# A minibinder on the helical face of an ANTAR protein

The binder covers a mostly helical surface of an ANTAR domain-containing protein from Streptomyces. The surface runs along a helix bearing small hydrophobic side chains, a histidine and an aspartate, crosses a tryptophan flanked by charged residues, and ends at a lysine and leucine pair.

Target sequence: MTGQYADPDPLTTLQEEVGQLRRAVASHAIIDQAIGVVITVGSLHPEHGWAVLRHISQHTNIKLRDVAHLLVRWPATGRLPERIREALPAAVDHARSTAPAGRADREDGRTG

Starting binder: PYSEKEAKYDGEYVARNMIRSLKEELRREKDLEKKKEIIREEAIKVAKAQGDPGDNPLFFKYLMEEAYRLLKEL

A model of the two together, with the target as the first chain:
Amino acid sequence: MTGQYADPDPLTTLQEEVGQLRRAVASHAIIDQAIGVVITVGSLHPEHGWAVLRHISQHTNIKLRDVAHLLVRWPATGRLPERIREALPAAVDHARSTAPAGRADREDGRTG
Amino acid sequence: PYSEKEAKYDGEYVARNMIRSLKEELRREKDLEKKKEIIREEAIKVAKAQGDPGDNPLFFKYLMEEAYRLLKEL
């Protein structure tokens, strides 16, 4: 017994899954872009940009996605909420203190 | 609603970024149980930072599974 009236239409189910995955992809793209912003501003290896975002999110209580969105728009608008702007230097220092300057690998920054 | 597939995709994405940022700290630590503690402490912080998706137990499950898999490759 298929129970079709109890289960969603397969096409509708697939459309919902596609929408959910598209939402996740878009969110990841914004976070990746924000990583690019903070590693530039803080002169960090790409491996450490995530820690900056997480640190800001933790200390401001702003969701990681929202922190990322604000950081991505900052270079073009010149605007960054004061809470994030105040948290950013400490977040960069934290990420730098957990990252040796090229000690583990020597590919980073040598040709840049 | 937040699906299991979305939770898996998000969790694995977060794990890659988290382990990448912890890589050198994890390599310096020689005690496996301390490595796991470092990962778990960071995963809890990251889950809080995600907000609603991070509150989902499937998100945390996939995050931890992928983090431990990546740890074995360090």

The binder's first helix follows the target from E17 past H28 to W50, while its second helix meets target W50, R54 and L64. Every structure and every effect on binding here is a computed prediction, with nothing measured. Each variant is built on the best design so far and compared with it, and swaps carry forward only where stated.

## The first helix, from target H28 to E47

The binder is altered by Y13N and E24Q. Its Y13 lies against target H28, I31 and D32, hydrogen bonding to D32 and the H28 backbone, while its E24 touches target P100 near the like-charged E47. The predicted grip is greatly loosened, and no reliable binding pose emerges. Loss of the tyrosine is the likelier cause, though this variant cannot separate the swaps.

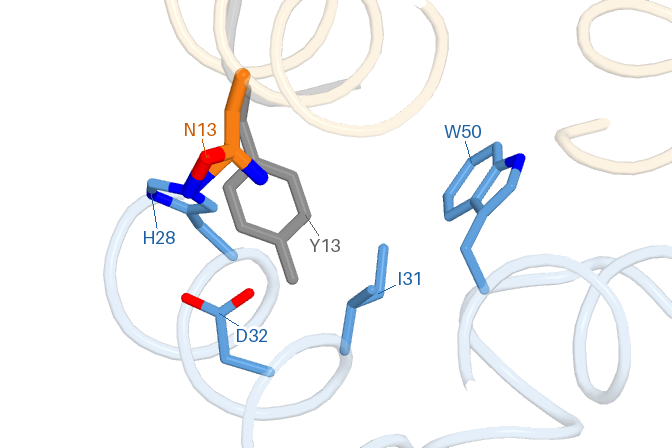
Binder Y13N, with the old side chain in gray, the new one in orange, and target H28, I31, D32 and W50 in blue. Only one of the repeated predictions is pictured each time, with dashes for its possible hydrogen bonds; the description keeps to bonds found in a majority of the models.

S21N replaces a binder serine that rests against target W50. Once it is made, the modelled interaction is severely undermined. The asparagine only grazes target E47, H48 and A51, and binder K45 loses contact with target R54. The space beside the tryptophan may suit only a small side chain.

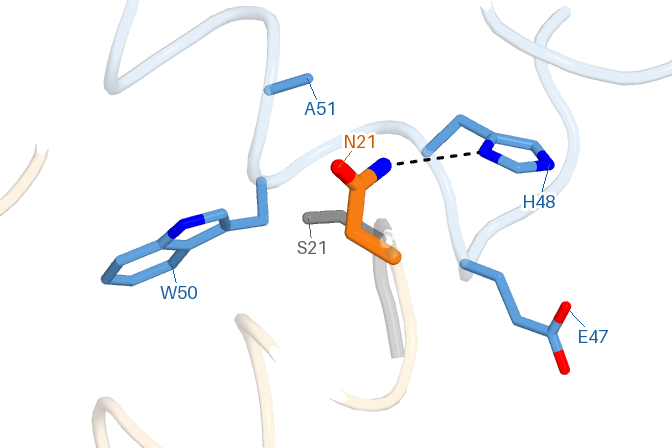
Binder S21N beside target E47, H48, W50 and A51.

D10E lengthens a binder side chain that hydrogen bonds to target H28. Under this swap, predicted binding is far worse. Glutamate keeps the bond and also presses against H28, but binder V46 loses its contact with target W50. The extra methylene may nudge the binder out of position.

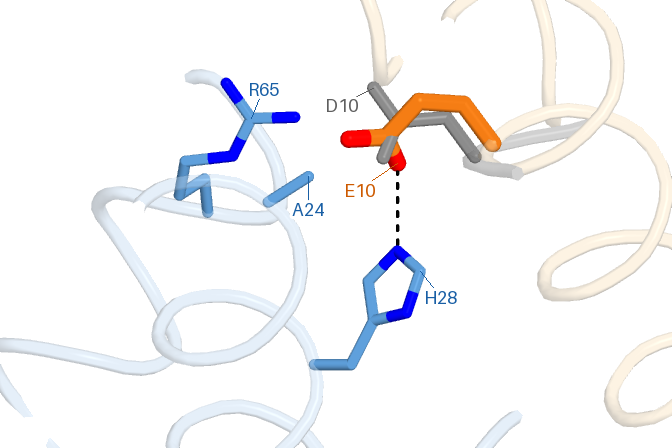
Binder D10E with target A24, H28 and R65.

Y13H puts a smaller ring where the binder's tyrosine meets target H28, I31 and D32. In summary, it is a large predicted setback. The binder no longer has a dependable placement, which suggests that histidine cannot match the tyrosine's combination of reach and ring surface.

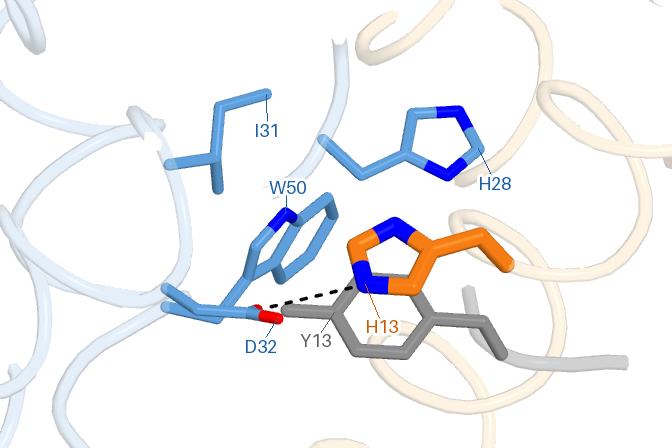
Binder Y13H among target H28, I31, D32 and W50.

The binder is altered by K23N, at a lysine that forms a salt bridge with target E47. Its computed grip stays about as it was. Asparagine only brushes E47, so the bridge seems to contribute little, as is common for charge pairs that compete with water.

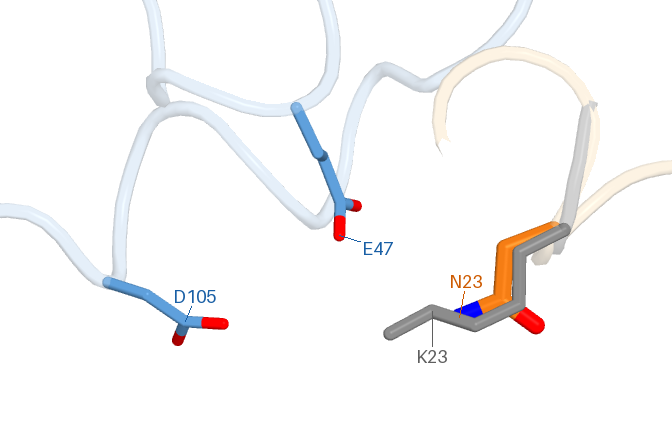
Binder K23N with target E47 and D105.

Y13I sets a branched aliphatic side chain in place of the binder ring that contacts target H28, I31 and D32. Once it is made, the predicted interaction is badly undermined. No convincing complex forms in the model. Hydrophobicity alone apparently cannot replace a flat ring tipped with a hydroxyl.

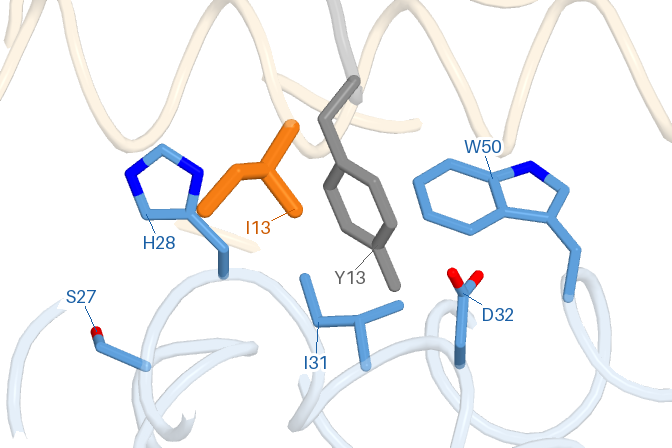
Binder Y13I near target S27, H28, I31, D32 and W50.

## The second helix, at target L64 and R54

Q50L replaces a binder glutamine that only skims target K63 and L64. Under this swap, predicted binding is better, and Q50L carries forward. The leucine settles against target L64, as does binder A49, and binder K48 gains a backbone hydrogen bond to target K63. Matching leucine with leucine probably buries nonpolar surface and seats this end of the helix more closely.

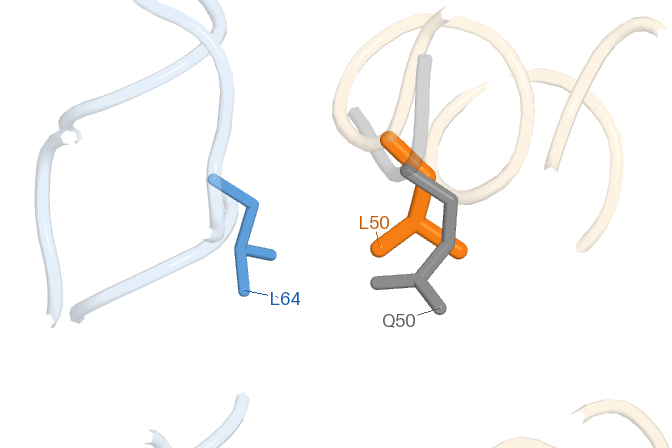
Binder Q50L next to target L64.

K45L removes a positive charge from a binder residue lying against the similarly charged target R54. The computed result is a neutral change, and the swap is not kept. Leucine retains the contact without the charge, so the repulsion probably costs little.

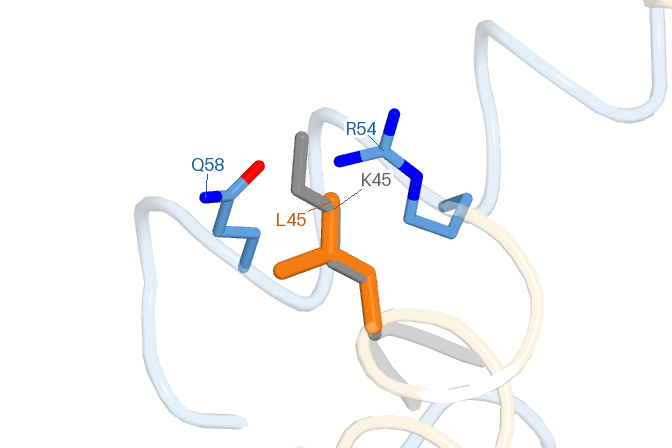
Binder K45L with target R54 and Q58.

## Around target W50

The binder is altered by P1D and N17W. Its terminal P1 lightly touches target R23, and its N17, in the first helix, leans on target W50. The modelled grip is loosened considerably. Binder D1 remains marginal, while W17 hydrogen bonds to target D32 and contacts I35, P46 and W50. Binder S3 also gains packing against target Q20. These added contacts do not explain the loss, and neither swap is isolated.

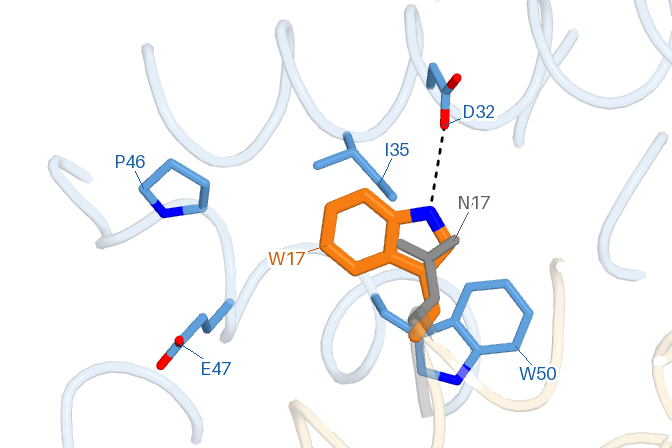
Binder N17W among target D32, I35, P46, E47 and W50.

Y13W and V46G change both binder helices, at the tyrosine bonded to target H28 and D32 and at a valine resting on target W50. Once they are made, the predicted interaction is undermined. Binder W13 contacts target H28, I31 and W50 without the tyrosine's hydrogen bonds, and G46 hardly reaches target W50 or R54. The large ring may preserve enough packing to hold a pose, but either swap could account for the decline.

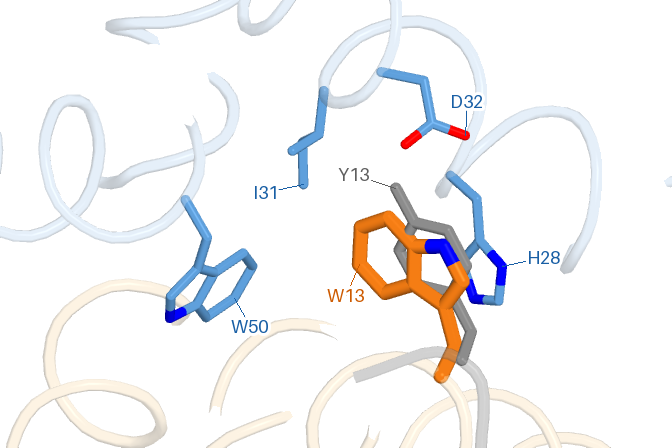
Binder Y13W with target H28, I31, D32 and W50.

S21Y and E42R replace the binder serine against target W50 and the second-helix glutamate that forms a salt bridge with target R54. Under this pair, binding is expected to be far worse, and the binder's placement becomes uncertain. Crowding at position 21 would agree with S21N, but putting arginine opposite arginine is also a plausible cause.

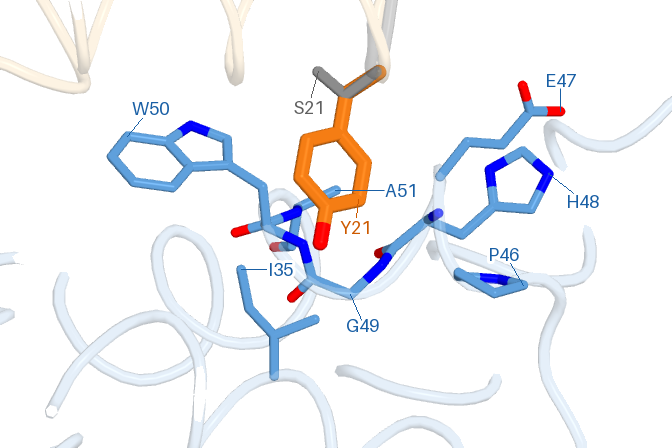
Binder S21Y, laid onto the earlier design's pose, near target I35, P46, E47, H48, W50 and A51.

M18G strips the side chain from a first-helix binder residue with only a glancing contact to target W50. The prediction amounts to a neutral change, and methionine stays. Glycine is just as peripheral, while binder Y13 gains contact with target W50 and binder A49 loses its packing against target L64. The methionine appears to add little to the interface.

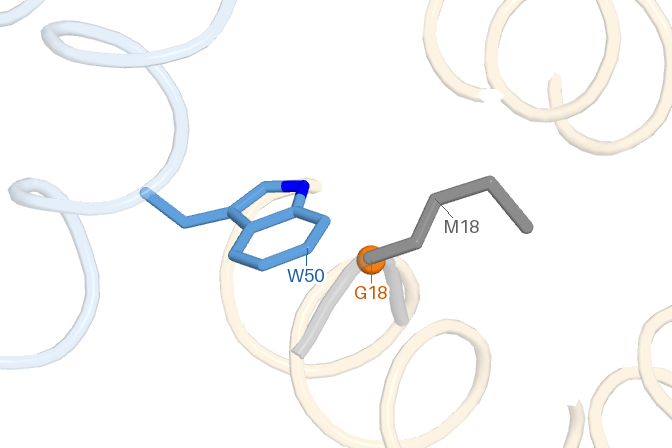
Binder M18G beside target W50.

The binder is altered by V46Y, enlarging the residue that sits against target W50. Its predicted grip is thereby much looser. Tyrosine contacts target W50 and R54, binder Y13 also reaches W50, and binder S21 bonds to the backbone of target E47. The contacts alone do not account for this result, though the ring may be too large to fit comfortably.

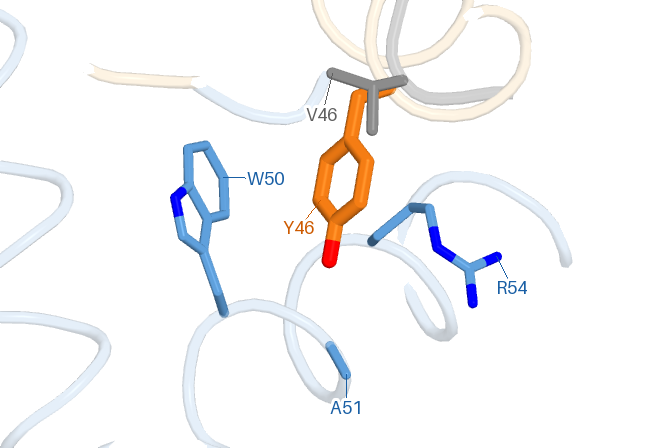
Binder V46Y with target W50, A51 and R54.

## Along the target from Q20 to W50

E6V and V46H come together. Binder E6 touches target Q20 and forms a salt bridge with R23, and binder V46 lies on target W50. Once both swaps are made, the modelled interaction is about as strong as in the best design so far, and neither is kept. Binder V6 contacts target Q20 and L21, while H46 hydrogen bonds to target W50 and lies against it and R54.

Elsewhere, binder S3 gains bonds to target E17 and Q20, and binder Y13 reaches target W50, but binder K45 and A49 lose their packing against target R54 and L64. Gains and losses may cancel.

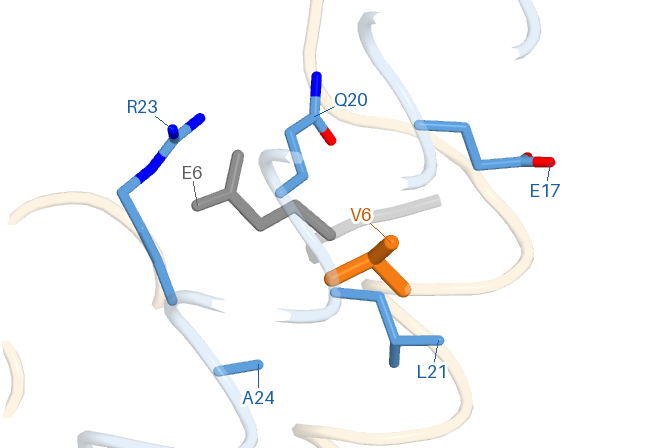
Binder E6V near target E17, Q20, L21, R23 and A24.

Y13F removes the hydroxyl from the binder tyrosine bonded to target H28 and D32, and K23L replaces the binder lysine paired with target E47. Under these swaps, computed binding is far worse. Phenylalanine still lies against target H28, I31 and D32 but forms no hydrogen bonds, and leucine makes no lasting contact. Since K23N is tolerated, the missing hydroxyl is the likelier cause, although Y13F is not tested alone.

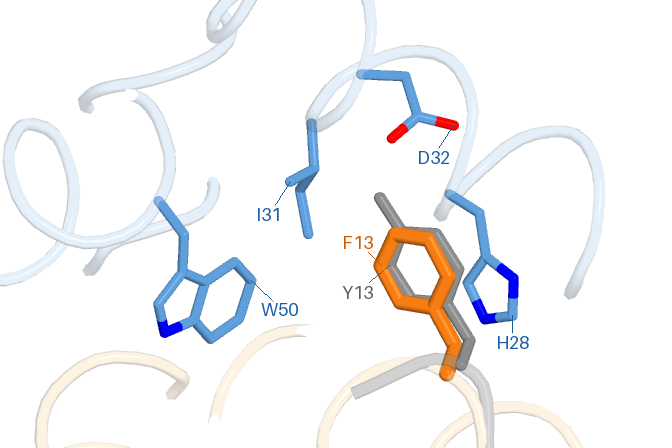
Binder Y13F among target H28, I31, D32 and W50.

V14D puts a charge on a first-helix binder residue that rests against target W50. The predicted outcome is a major setback, with no trustworthy pose. A carboxylate here would probably have to shed water against a largely nonpolar ring and gain little in return.

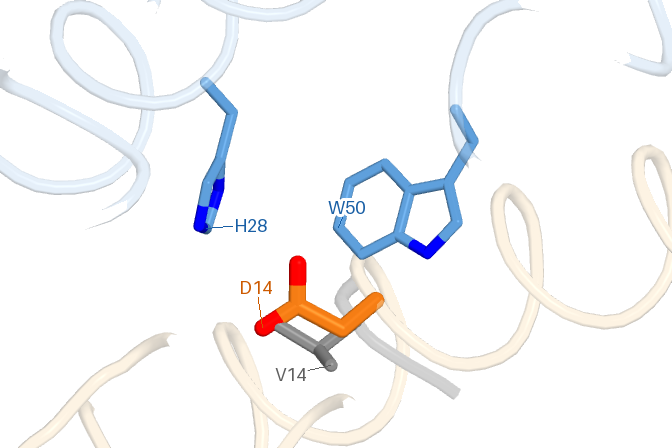
Binder V14D with target H28 and W50.

## The indole ring of target W50

The binder is altered by M18V and V46S, where its methionine grazes target W50 and its valine sits against that ring. The predicted grip is tightened, and both swaps carry forward. Binder V18 remains peripheral, while S46 keeps the contact and adds a hydrogen bond to W50. A small hydroxyl partner for the indole NH is a plausible explanation, but the gain belongs to the pair.

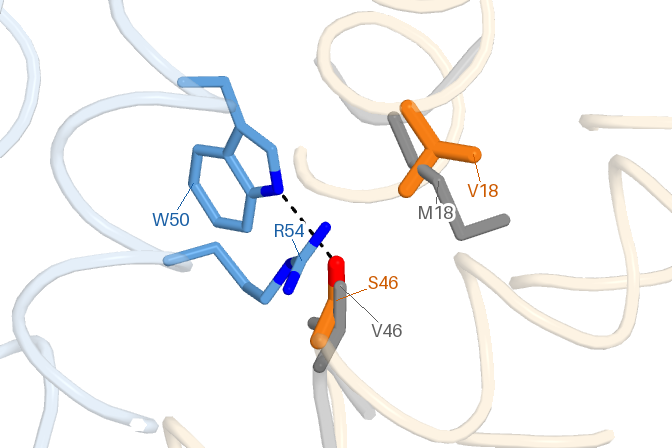
Binder V46S and M18V with target W50 and R54.

N17M replaces the binder amide lying against target W50. Once it is made, the computed interaction is essentially preserved, and the swap is not kept. Methionine touches target I35 as well as W50. Its flexibility may let it fit where a rigid tryptophan would not, though the added contact brings no clear benefit.

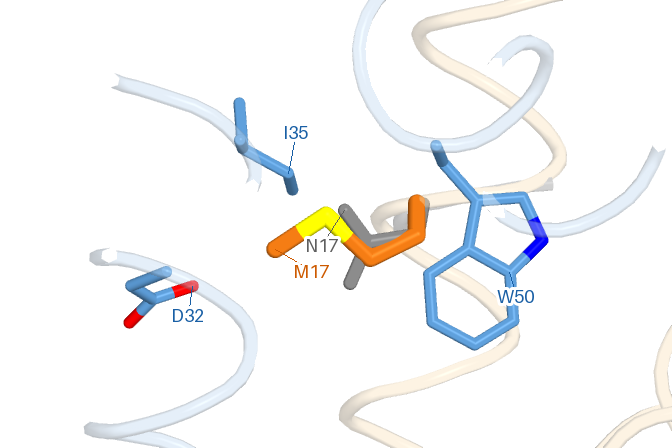
Binder N17M near target D32, I35 and W50.

S46K replaces the binder serine that touches and hydrogen bonds to target W50. Under this swap, predicted binding is far worse, and the model finds no reliable arrangement for the complex. Lysine is probably too long for the site, and its charge may be repelled by target R54.

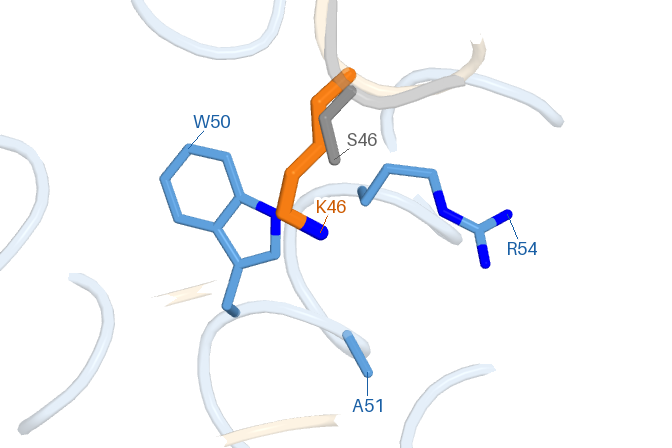
Binder S46K, laid onto the earlier design's pose, with target W50, A51 and R54.

## The whole interface

The best design overall carries M18V, V46S and Q50L. It is predicted to bind far better than the start, with a confidently modelled interface.

Final binder: PYSEKEAKYDGEYVARNVIRSLKEELRREKDLEKKKEIIREEAIKSAKALGDPGDNPLFFKYLMEEAYRLLKEL

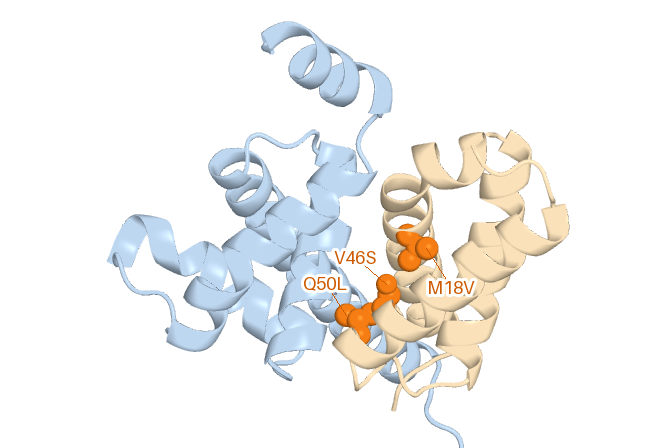
The final complex, with the target in pale blue, the binder in pale orange and the side chains changed by M18V, V46S and Q50L as orange spheres.

The predictions favor tyrosine at binder position 13, with its ring against target H28, I31 and D32 and hydrogen bonds to D32 and the H28 backbone. Every variant that replaces it fares worse. Nearby, binder position 10 prefers aspartate to the longer glutamate. Binder Y9 covers target L21, A24, V25 and H28, but its importance is untested.

Around target W50, the predictions favor compact binder residues: nonpolar valine at 14, serine at 21, and serine at 46 in company with valine at 18. At target L64, they favor a hydrophobic partner, leucine at binder position 50. Positions 17, 18, 23 and 45 each tolerate a swap with little predicted effect.

The swaps to avoid put aspartate at 14, larger residues at 21, or tyrosine or lysine at 46, and tryptophan at 17 is suspect. On this surface, the modelled binding seems to depend more on side chains of suitable length and polarity than on added contacts.